The target is a bacterial YcfA-like protein: MDKRLLRLDSRKVIKILEKEGFKLSRKKGSHFQYVGYVKGQKMRVTVIVNQKRFAPKTLKSMIEQSGLSEREWLELMDE

The starting design is a nanobody, numbered sequentially along its chain: DVQLQASGGGSVQAGGSLRLSCVASQNISDLNLLGWYRQVPGSQRERVALIFKGKPKYAGSVEGRFTISRDNAKNSIYLQMNNLKPEDSAVYYCRATYWGAYWGQGTQVTVSS

A model of the two together, with the target as the first chain:
Amino acid sequence: MDKRLLRLDSRKVIKILEKEGFKLSRKKGSHFQYVGYVKGQKMRVTVIVNQKRFAPKTLKSMIEQSGLSEREWLELMDE
Amino acid sequence: DVQLQASGGGSVQAGGSLRLSCVASQNISDLNLLGWYRQVPGSQRERVALIFKGKPKYAGSVEGRFTISRDNAKNSIYLQMNNLKPEDSAVYYCRATYWGAYWGQGTQVTVSS
Repeated sequence: MDKRLLRLDSRKVIKILEKEGFKLSRKKGSHFQYVGYVKGQKMRVTVIVNQKRFAPKTLKSMIEQSGLSEREWLELMDE
Repeated sequence: DVQLQASGGGSVQAGGSLRLSCVASQNISDLNLLGWYRQVPGSQRERVALIFKGKPKYAGSVEGRFTISRDNAKNSIYLQMNNLKPEDSAVYYCRATYWGAYWGQGTQVTVSS
């Protein structure tokens, strides 16, 4: 995993998802579910808010849930 | 679904200019991110320019030469490309996001030295 992604906090993750057009669908405590479509498939990403940093496995899971690649996340992060 | 139709590509000599256009099927004021990307065969698609929350941003290789803009009344996104170089030759794609990403079909830009 690219080390730049490891520096993402909750706000930056949400900004990436918003740039891709994902929208907040559900709040359950600190768990926010964002929904979007990637290649015609509905994708749901659960983000734990107010995190200054994510474990690498958690970040990888959010990237996988989004249906986007790490490269796409890096591009959206720089935007 | 958002439909995007890109046009305005062509062949020009180095130093020339082209203006790409992308017409959206939906009101572009509702779209989250508007952008232009390019791809050379065998390479990954690269970001050229984008507008997010009204702020344009450019790849370093095109900054000062390219200008992204939009016209909400015409439901269109533009890329003005000035001082074109052979390395700008690529297929250019417009992109918009609304509950995910939508891509236009490509328009070829060829810059001869």

All the structures and outcomes here come from computational prediction of the binding interface, not from measurement.

## Mutant 1: N32->Y and Y98->L

We begin with a pair of substitutions in the binder, N32->Y in CDR1 and Y98->L in CDR3. We cannot say what the old residues touch, because the starting design has no reliable placement on the target.

The mutant is a poorer predicted binder, so we keep the starting design. It has no dependable pose either, which leaves us without contacts to explain the result or to separate the two changes.

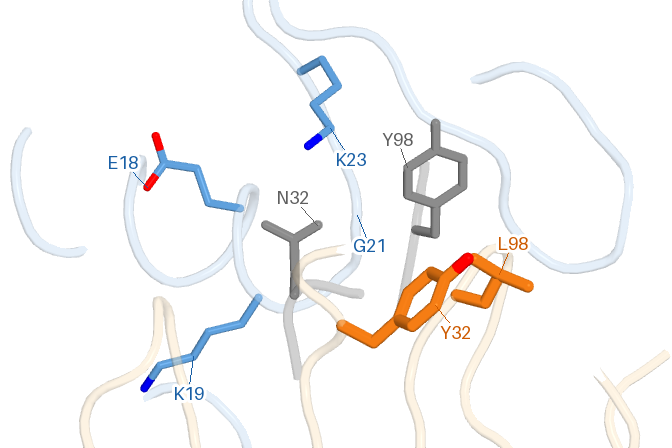
Binder substitutions N32->Y and Y98->L are shown with target E18, K19, G21 and K23, with old side chains in gray, new ones in orange and target residues in blue. Only one of the repeated predictions is pictured each time, with dashes for its possible hydrogen bonds; the description keeps to bonds found in a majority of the models.

## Mutant 2: N32->R

Now position 32 changes alone. N32->R replaces a short, neutral amide, whose contacts are unknown, with a long, positively charged side chain.

This too is a poorer predicted binder than the start, and we set it aside. Its placement remains uncertain. The position may prefer something compact, which would fit the tyrosine mutant as well, but we have no structural evidence for that yet.

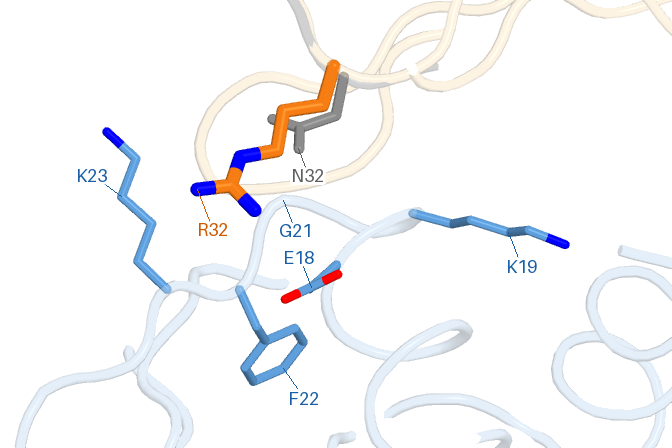
Binder N32->R is shown with target E18, K19, G21, F22 and K23.

## Mutant 3: F52->I

In CDR2, F52->I trades a flat aromatic ring for a branched aliphatic group. Again, we have no trustworthy contacts for the old residue.

The result is a poorer predicted binder, and the starting design is still the running best. Both side chains are hydrophobic, so size or shape may matter here, though the mutant offers no settled pose in which to check.

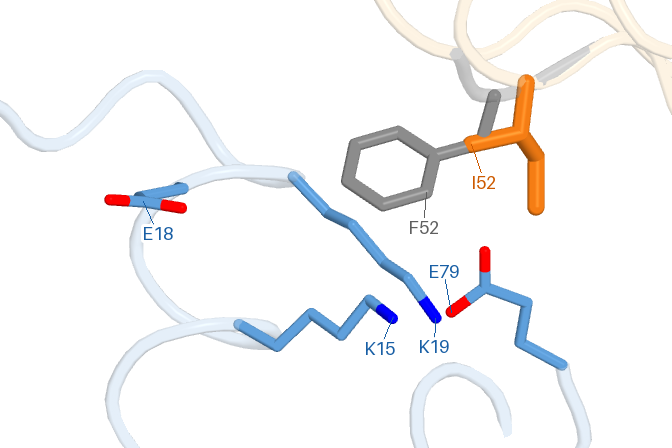
Binder F52->I is shown with target K15, E18, K19 and E79.

## Mutant 4: L50->V

Staying in CDR2, L50->V shortens a hydrophobic side chain by one carbon. The leucine has no known partner on the target.

We get a far better predicted binder, and it becomes the running best. There is now a credible pose, with V50 resting against target E79. That contact seems too modest to explain so large a gain. Perhaps the smaller side chain lets the surrounding binder surface settle against the target.

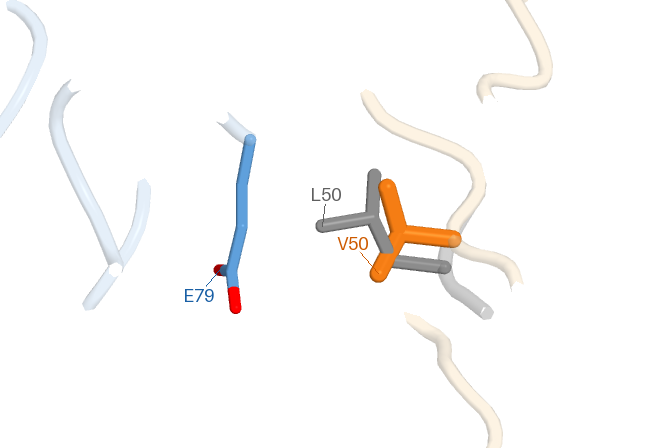
Binder L50->V is shown with target E79.

## Mutant 5: L33->E

With V50 in place, we turn to L33->E in CDR1. The leucine lies against target K19 and E79, residues of opposite charge.

The glutamate version is a far poorer predicted binder, so leucine stays. E33 sits close to the like charge of target E79. Binder V50 loses its packing on E79, binder R95 loses its salt bridge to it, and binder K57 ends up near the positive target K15. Repulsion probably contributes, along with the loss of a nonpolar side chain that fits against the carbon portions of both charged residues.

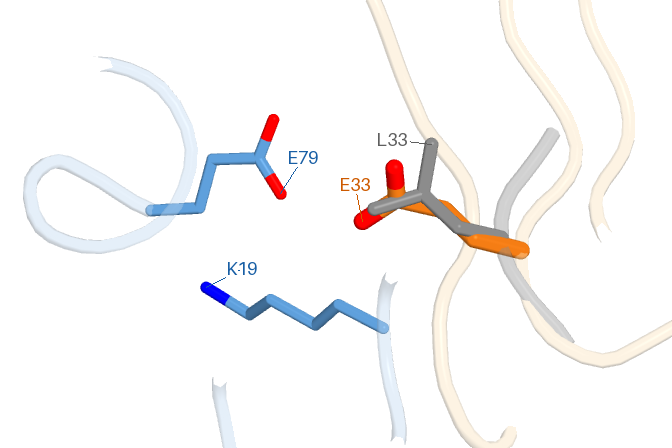
Binder L33->E is shown with target K19 and E79.

## Mutant 6: I28->V

I28->V removes a single carbon from another CDR1 residue. The isoleucine makes no consistent contact with the target.

This mutant is a better predicted binder, and we carry V28 forward. The valine has no consistent contact either, so the interface does not explain the gain. An indirect effect on the shape of the loop is one possibility.

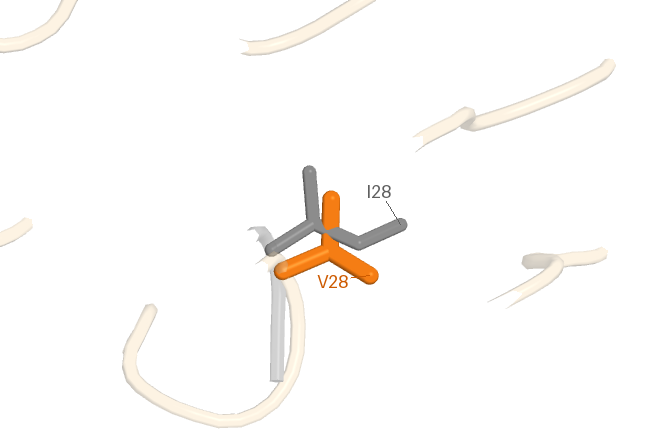
Binder I28->V is shown, with no target residue near enough to draw.

## Mutant 7: L33->F and F52->Y

Next come L33->F and F52->Y together. Binder L33 touches target K19 and E79, while the F52 ring lies along K15, E18 and K19 on a target helix.

The pair makes a far poorer predicted binder, and neither substitution is kept. F33 packs against target E18 and K19, and Y52 hydrogen-bonds to E18 in place of the old ring packing. Binder R95 gains a hydrogen bond to the target K19 backbone, binder T97 touches target G21, and binder K57 approaches the like charge of target K15.

Meanwhile, binder N32 loses its hydrogen bonds to target K23 and the E18 backbone, and its packing on G21. The interface seems to have shifted at the asparagine's expense, though this mutant alone cannot tell us which substitution is responsible.

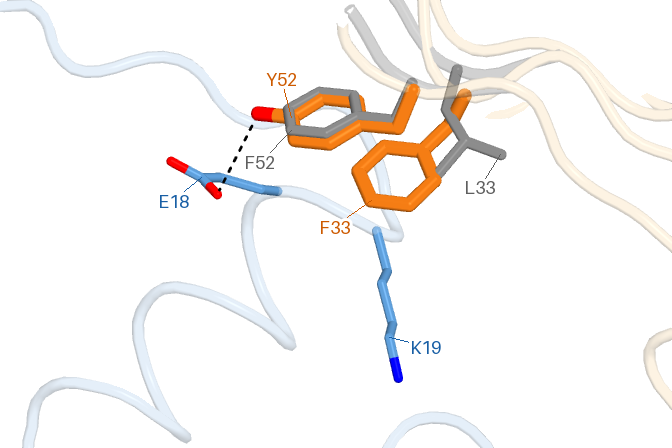
Binder L33->F and F52->Y are shown with target E18 and K19, with the old binder laid onto the new pose.

## Mutant 8: T97->Q and Y98->L

We move to CDR3 for T97->Q and Y98->L. Binder T97 hydrogen-bonds to the backbone of target K19 and nestles against K19 and E20. Its neighbor Y98 lies on target K23.

Here we have a far poorer predicted binder, and the running best stands. The mutant can no longer be placed with confidence. A longer glutamine may not fit where threonine meets the backbone, and leucine lacks a flat face for the lysine chain. Either could account for the loss.

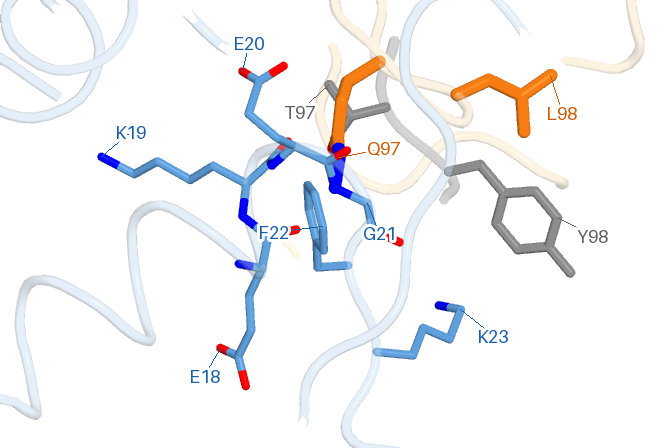
Binder T97->Q and Y98->L are shown with target E18, K19, E20, G21, F22 and K23.

## Mutant 9: R95->K

R95->K exchanges one positive side chain for another in CDR3. The arginine forms salt bridges with target E20 and E79.

As a predicted binder, the mutant is about equal to the running best, so we stay with arginine. Lysine makes the same salt bridges, which suggests that either way of presenting the charge suits this acidic patch.

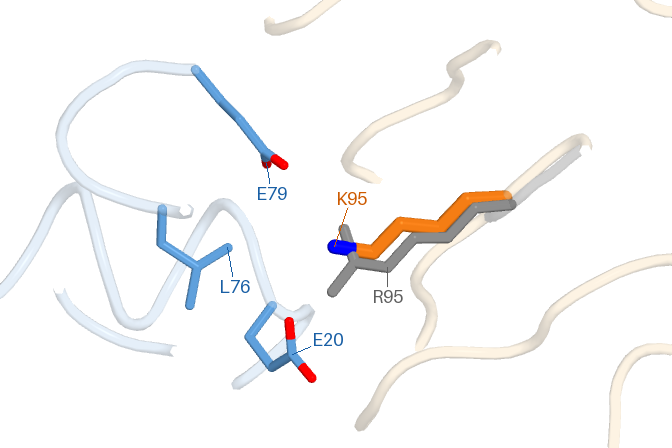
Binder R95->K is shown with target E20, L76 and E79.

## Mutant 10: L33->F

Now we see L33->F on its own, replacing the leucine that packs against target K19 and E79.

By itself it gives a far poorer predicted binder, and we drop it. F33 touches K19 but not E79. As in mutant 7, binder R95 gains a bond to the target K19 backbone and binder T97 meets target G21, while binder N32 loses its hold on target E18, G21 and K23.

So phenylalanine is enough to cause that rearrangement, probably because its bulk displaces the neighboring asparagine. Whether F52->Y does any harm remains open.

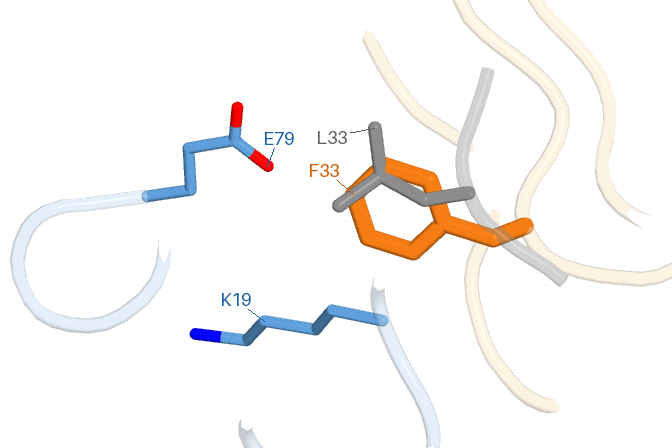
Binder L33->F is shown with target K19 and E79.

## Mutant 11: L31->F and R95->K

This mutant combines L31->F in CDR1 with R95->K. Binder L31 has no regular contact with the target, and R95 pairs with target E20 and E79.

The combination is a better predicted binder, and both substitutions enter the running best. K95 keeps the salt bridge to E20 but not the one to E79, and F31 makes no regular target contact. Since R95->K alone changed little, the gain likely comes from F31 or from the pairing. The contacts do not explain it, although the ring might help support CDR1.

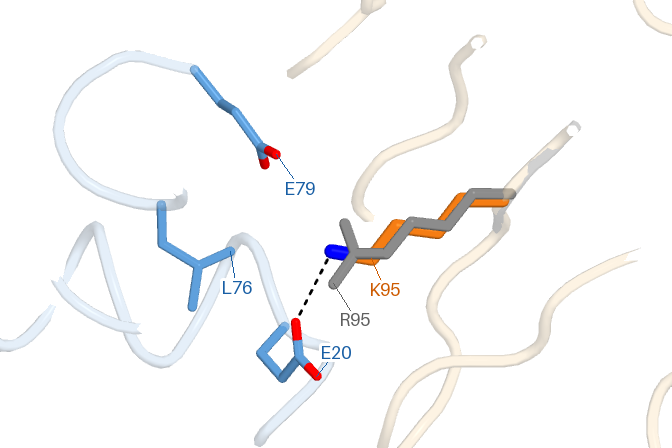
Binder R95->K is shown with target E20, L76 and E79.

## Mutant 12: L33->I and W99->Y

The next substitutions are L33->I and W99->Y. Binder L33 still touches target K19 and E79. In CDR3, W99 makes backbone-to-backbone hydrogen bonds with target G21 and Y37, and its side chain covers K23 and V35 on the target's strands.

What comes out is a far poorer predicted binder, so the running best is unchanged. Yet much of the interface survives. I33 has the same partners as leucine, and Y99 keeps the backbone bonds, packing on target K23 and G36 but no longer V35. Binder N32 gains packing on target E18, and the binder's own Y37 loses touch with target E79.

The smaller ring may cover the strands less well, or isoleucine's branching may fit badly. We cannot separate the two.

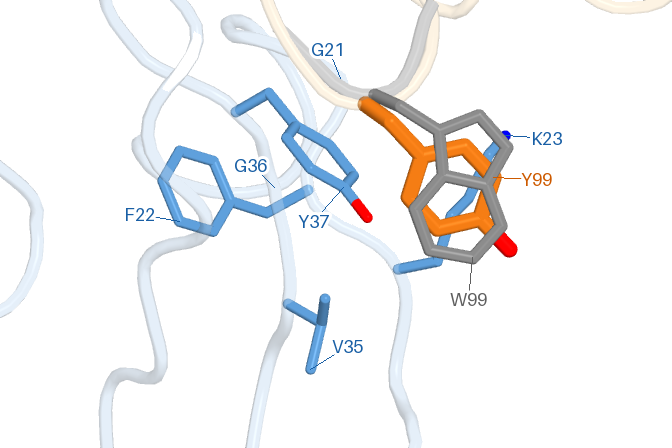
Binder W99->Y is shown with target G21, F22, K23, V35, G36 and Y37.

## Mutant 13: Y98->R

Y98->R puts a positive side chain in place of the binder's aromatic ring that rests on target K23.

Arginine leaves us with a far poorer predicted binder, and we keep the tyrosine. R98 only grazes target G21 and K23. Binder N32 also loses its hydrogen bond to K23, and framework residue R47 loses its bond to the target D78 backbone. A ring probably makes a better surface for the lysine, which would fit the earlier mutants carrying Y98->L, and arginine may add charge repulsion.

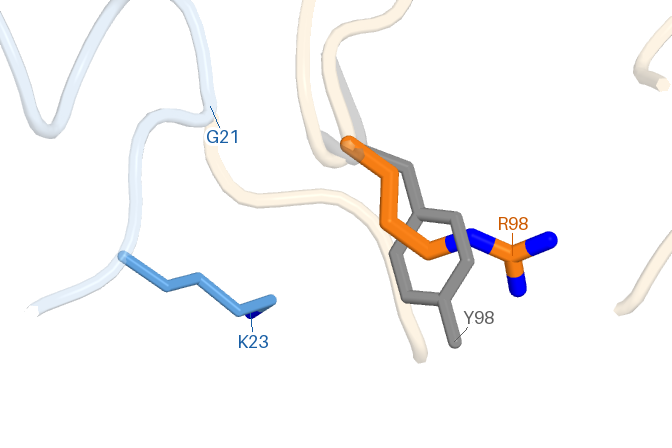
Binder Y98->R is shown with target G21 and K23.

## Mutant 14: L33->I and G100->L

Here L33->I is paired with G100->L in CDR3. The leucine at 33 contacts target K19 and E79, and the backbone of G100 hydrogen-bonds to the backbone of target E20.

This is a far poorer predicted binder, and it goes no further. No reliable pose remains. A leucine at 100 may crowd a spot where the two backbones come close. But both mutants containing L33->I fare badly, so we cannot pin the loss on position 100.

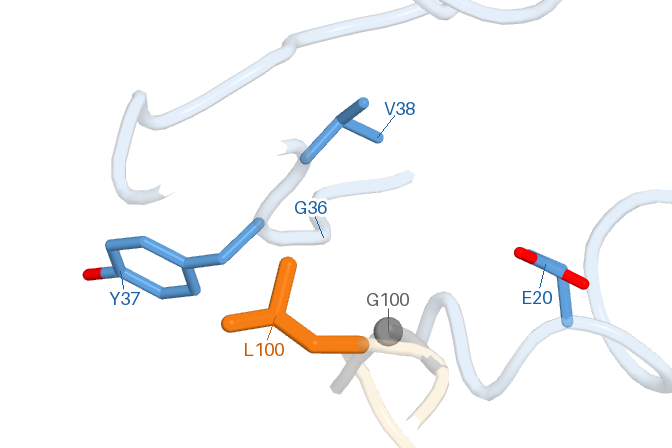
Binder G100->L is shown with target E20, G36, Y37 and V38, with the mutant laid onto the earlier design's pose.

## Mutant 15: G100->S and A101->K

G100->S and A101->K change adjacent residues in CDR3. Binder G100 has its backbone bond to target E20, while A101 only brushes target E20 and Y37.

Together they yield a better predicted binder, which takes over as the running best. S100 packs against target Y37 and hydrogen-bonds to its backbone. K101 lies along target E20 and forms a salt bridge with it, while binder K95 gives up its own bridge to that residue. Binder V50 leaves target E79, and binder N32 gains packing on target E18 and hydrogen bonds to the backbone of G21 and F22.

A small polar residue and a well-placed positive charge plausibly complement this surface, but the credit belongs to the pair.

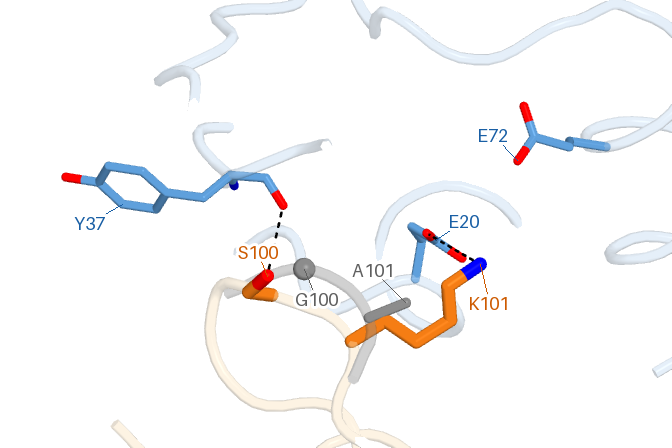
Binder G100->S and A101->K are shown with target E20, Y37 and E72.

## Mutant 16: W99->V and K101->E

Now take W99->V with K101->E. Binder W99 bonds through its backbone to target G21 and Y37 and packs on K23, V35 and Y37. Binder K101 lies against target E20 in a salt bridge.

The mutant is a far poorer predicted binder, and we keep neither change. Its position on the target becomes uncertain. Valine offers much less surface than tryptophan, and glutamate would face a like charge at E20, so either change or both could be responsible.

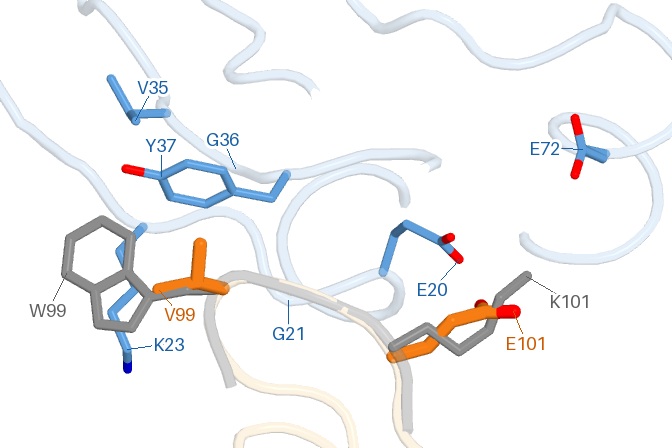
Binder W99->V and K101->E are shown with target E20, G21, K23, V35, G36, Y37 and E72, with the mutant laid onto the earlier design's pose.

## What the target asks for

The best design overall is mutant 15, which carries I28->V, L31->F, L50->V, R95->K, G100->S and A101->K. It is a far better predicted binder than the start, and its interface is modelled with confidence.

Its sequence is: DVQLQASGGGSVQAGGSLRLSCVASQNVSDFNLLGWYRQVPGSQRERVAVIFKGKPKYAGSVEGRFTISRDNAKNSIYLQMNNLKPEDSAVYYCKATYWSKYWGQGTQVTVSS

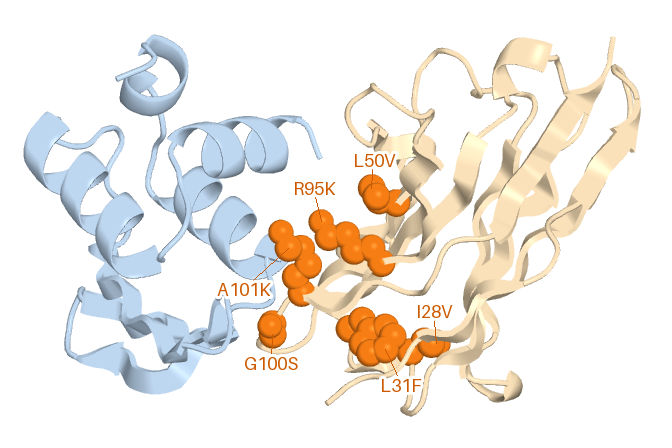
The whole final complex is shown with the target in pale blue, the binder in pale orange and the side chains that differ from the start as orange spheres.

Along the target's helix and the loop after it, the predictions favor a compact hydrogen-bonding asparagine at binder position 32, reaching target K23 and the backbone of E18, G21 and F22. They favor leucine at 33 against target K19, and phenylalanine at 52 across K15, E18 and K19. Binder K53 adds a salt bridge to target E18, and binder R47 and K57 bond to the target D78 backbone, though these positions were never varied.

In CDR3, the favored arrangement is threonine at 97 against the target K19 backbone, tyrosine at 98 on target K23, and tryptophan at 99 over target K23, V35 and Y37, anchored by backbone hydrogen bonds. A small serine at 100 meets target Y37, and a lysine at 101 answers target E20. Position 95 accepts arginine or lysine. Valines at 28 and 50, and probably phenylalanine at 31, appear to help without lasting target contacts.

The predictions argue against an acid or a bulky ring at binder position 33, and against arginine at 32 or 98, isoleucine at 52 and leucine at 50. Less certainly, because these changes came only in pairs, they also discourage isoleucine at 33, a smaller side chain at 99, a bulky one at 100 and a negative charge at 101.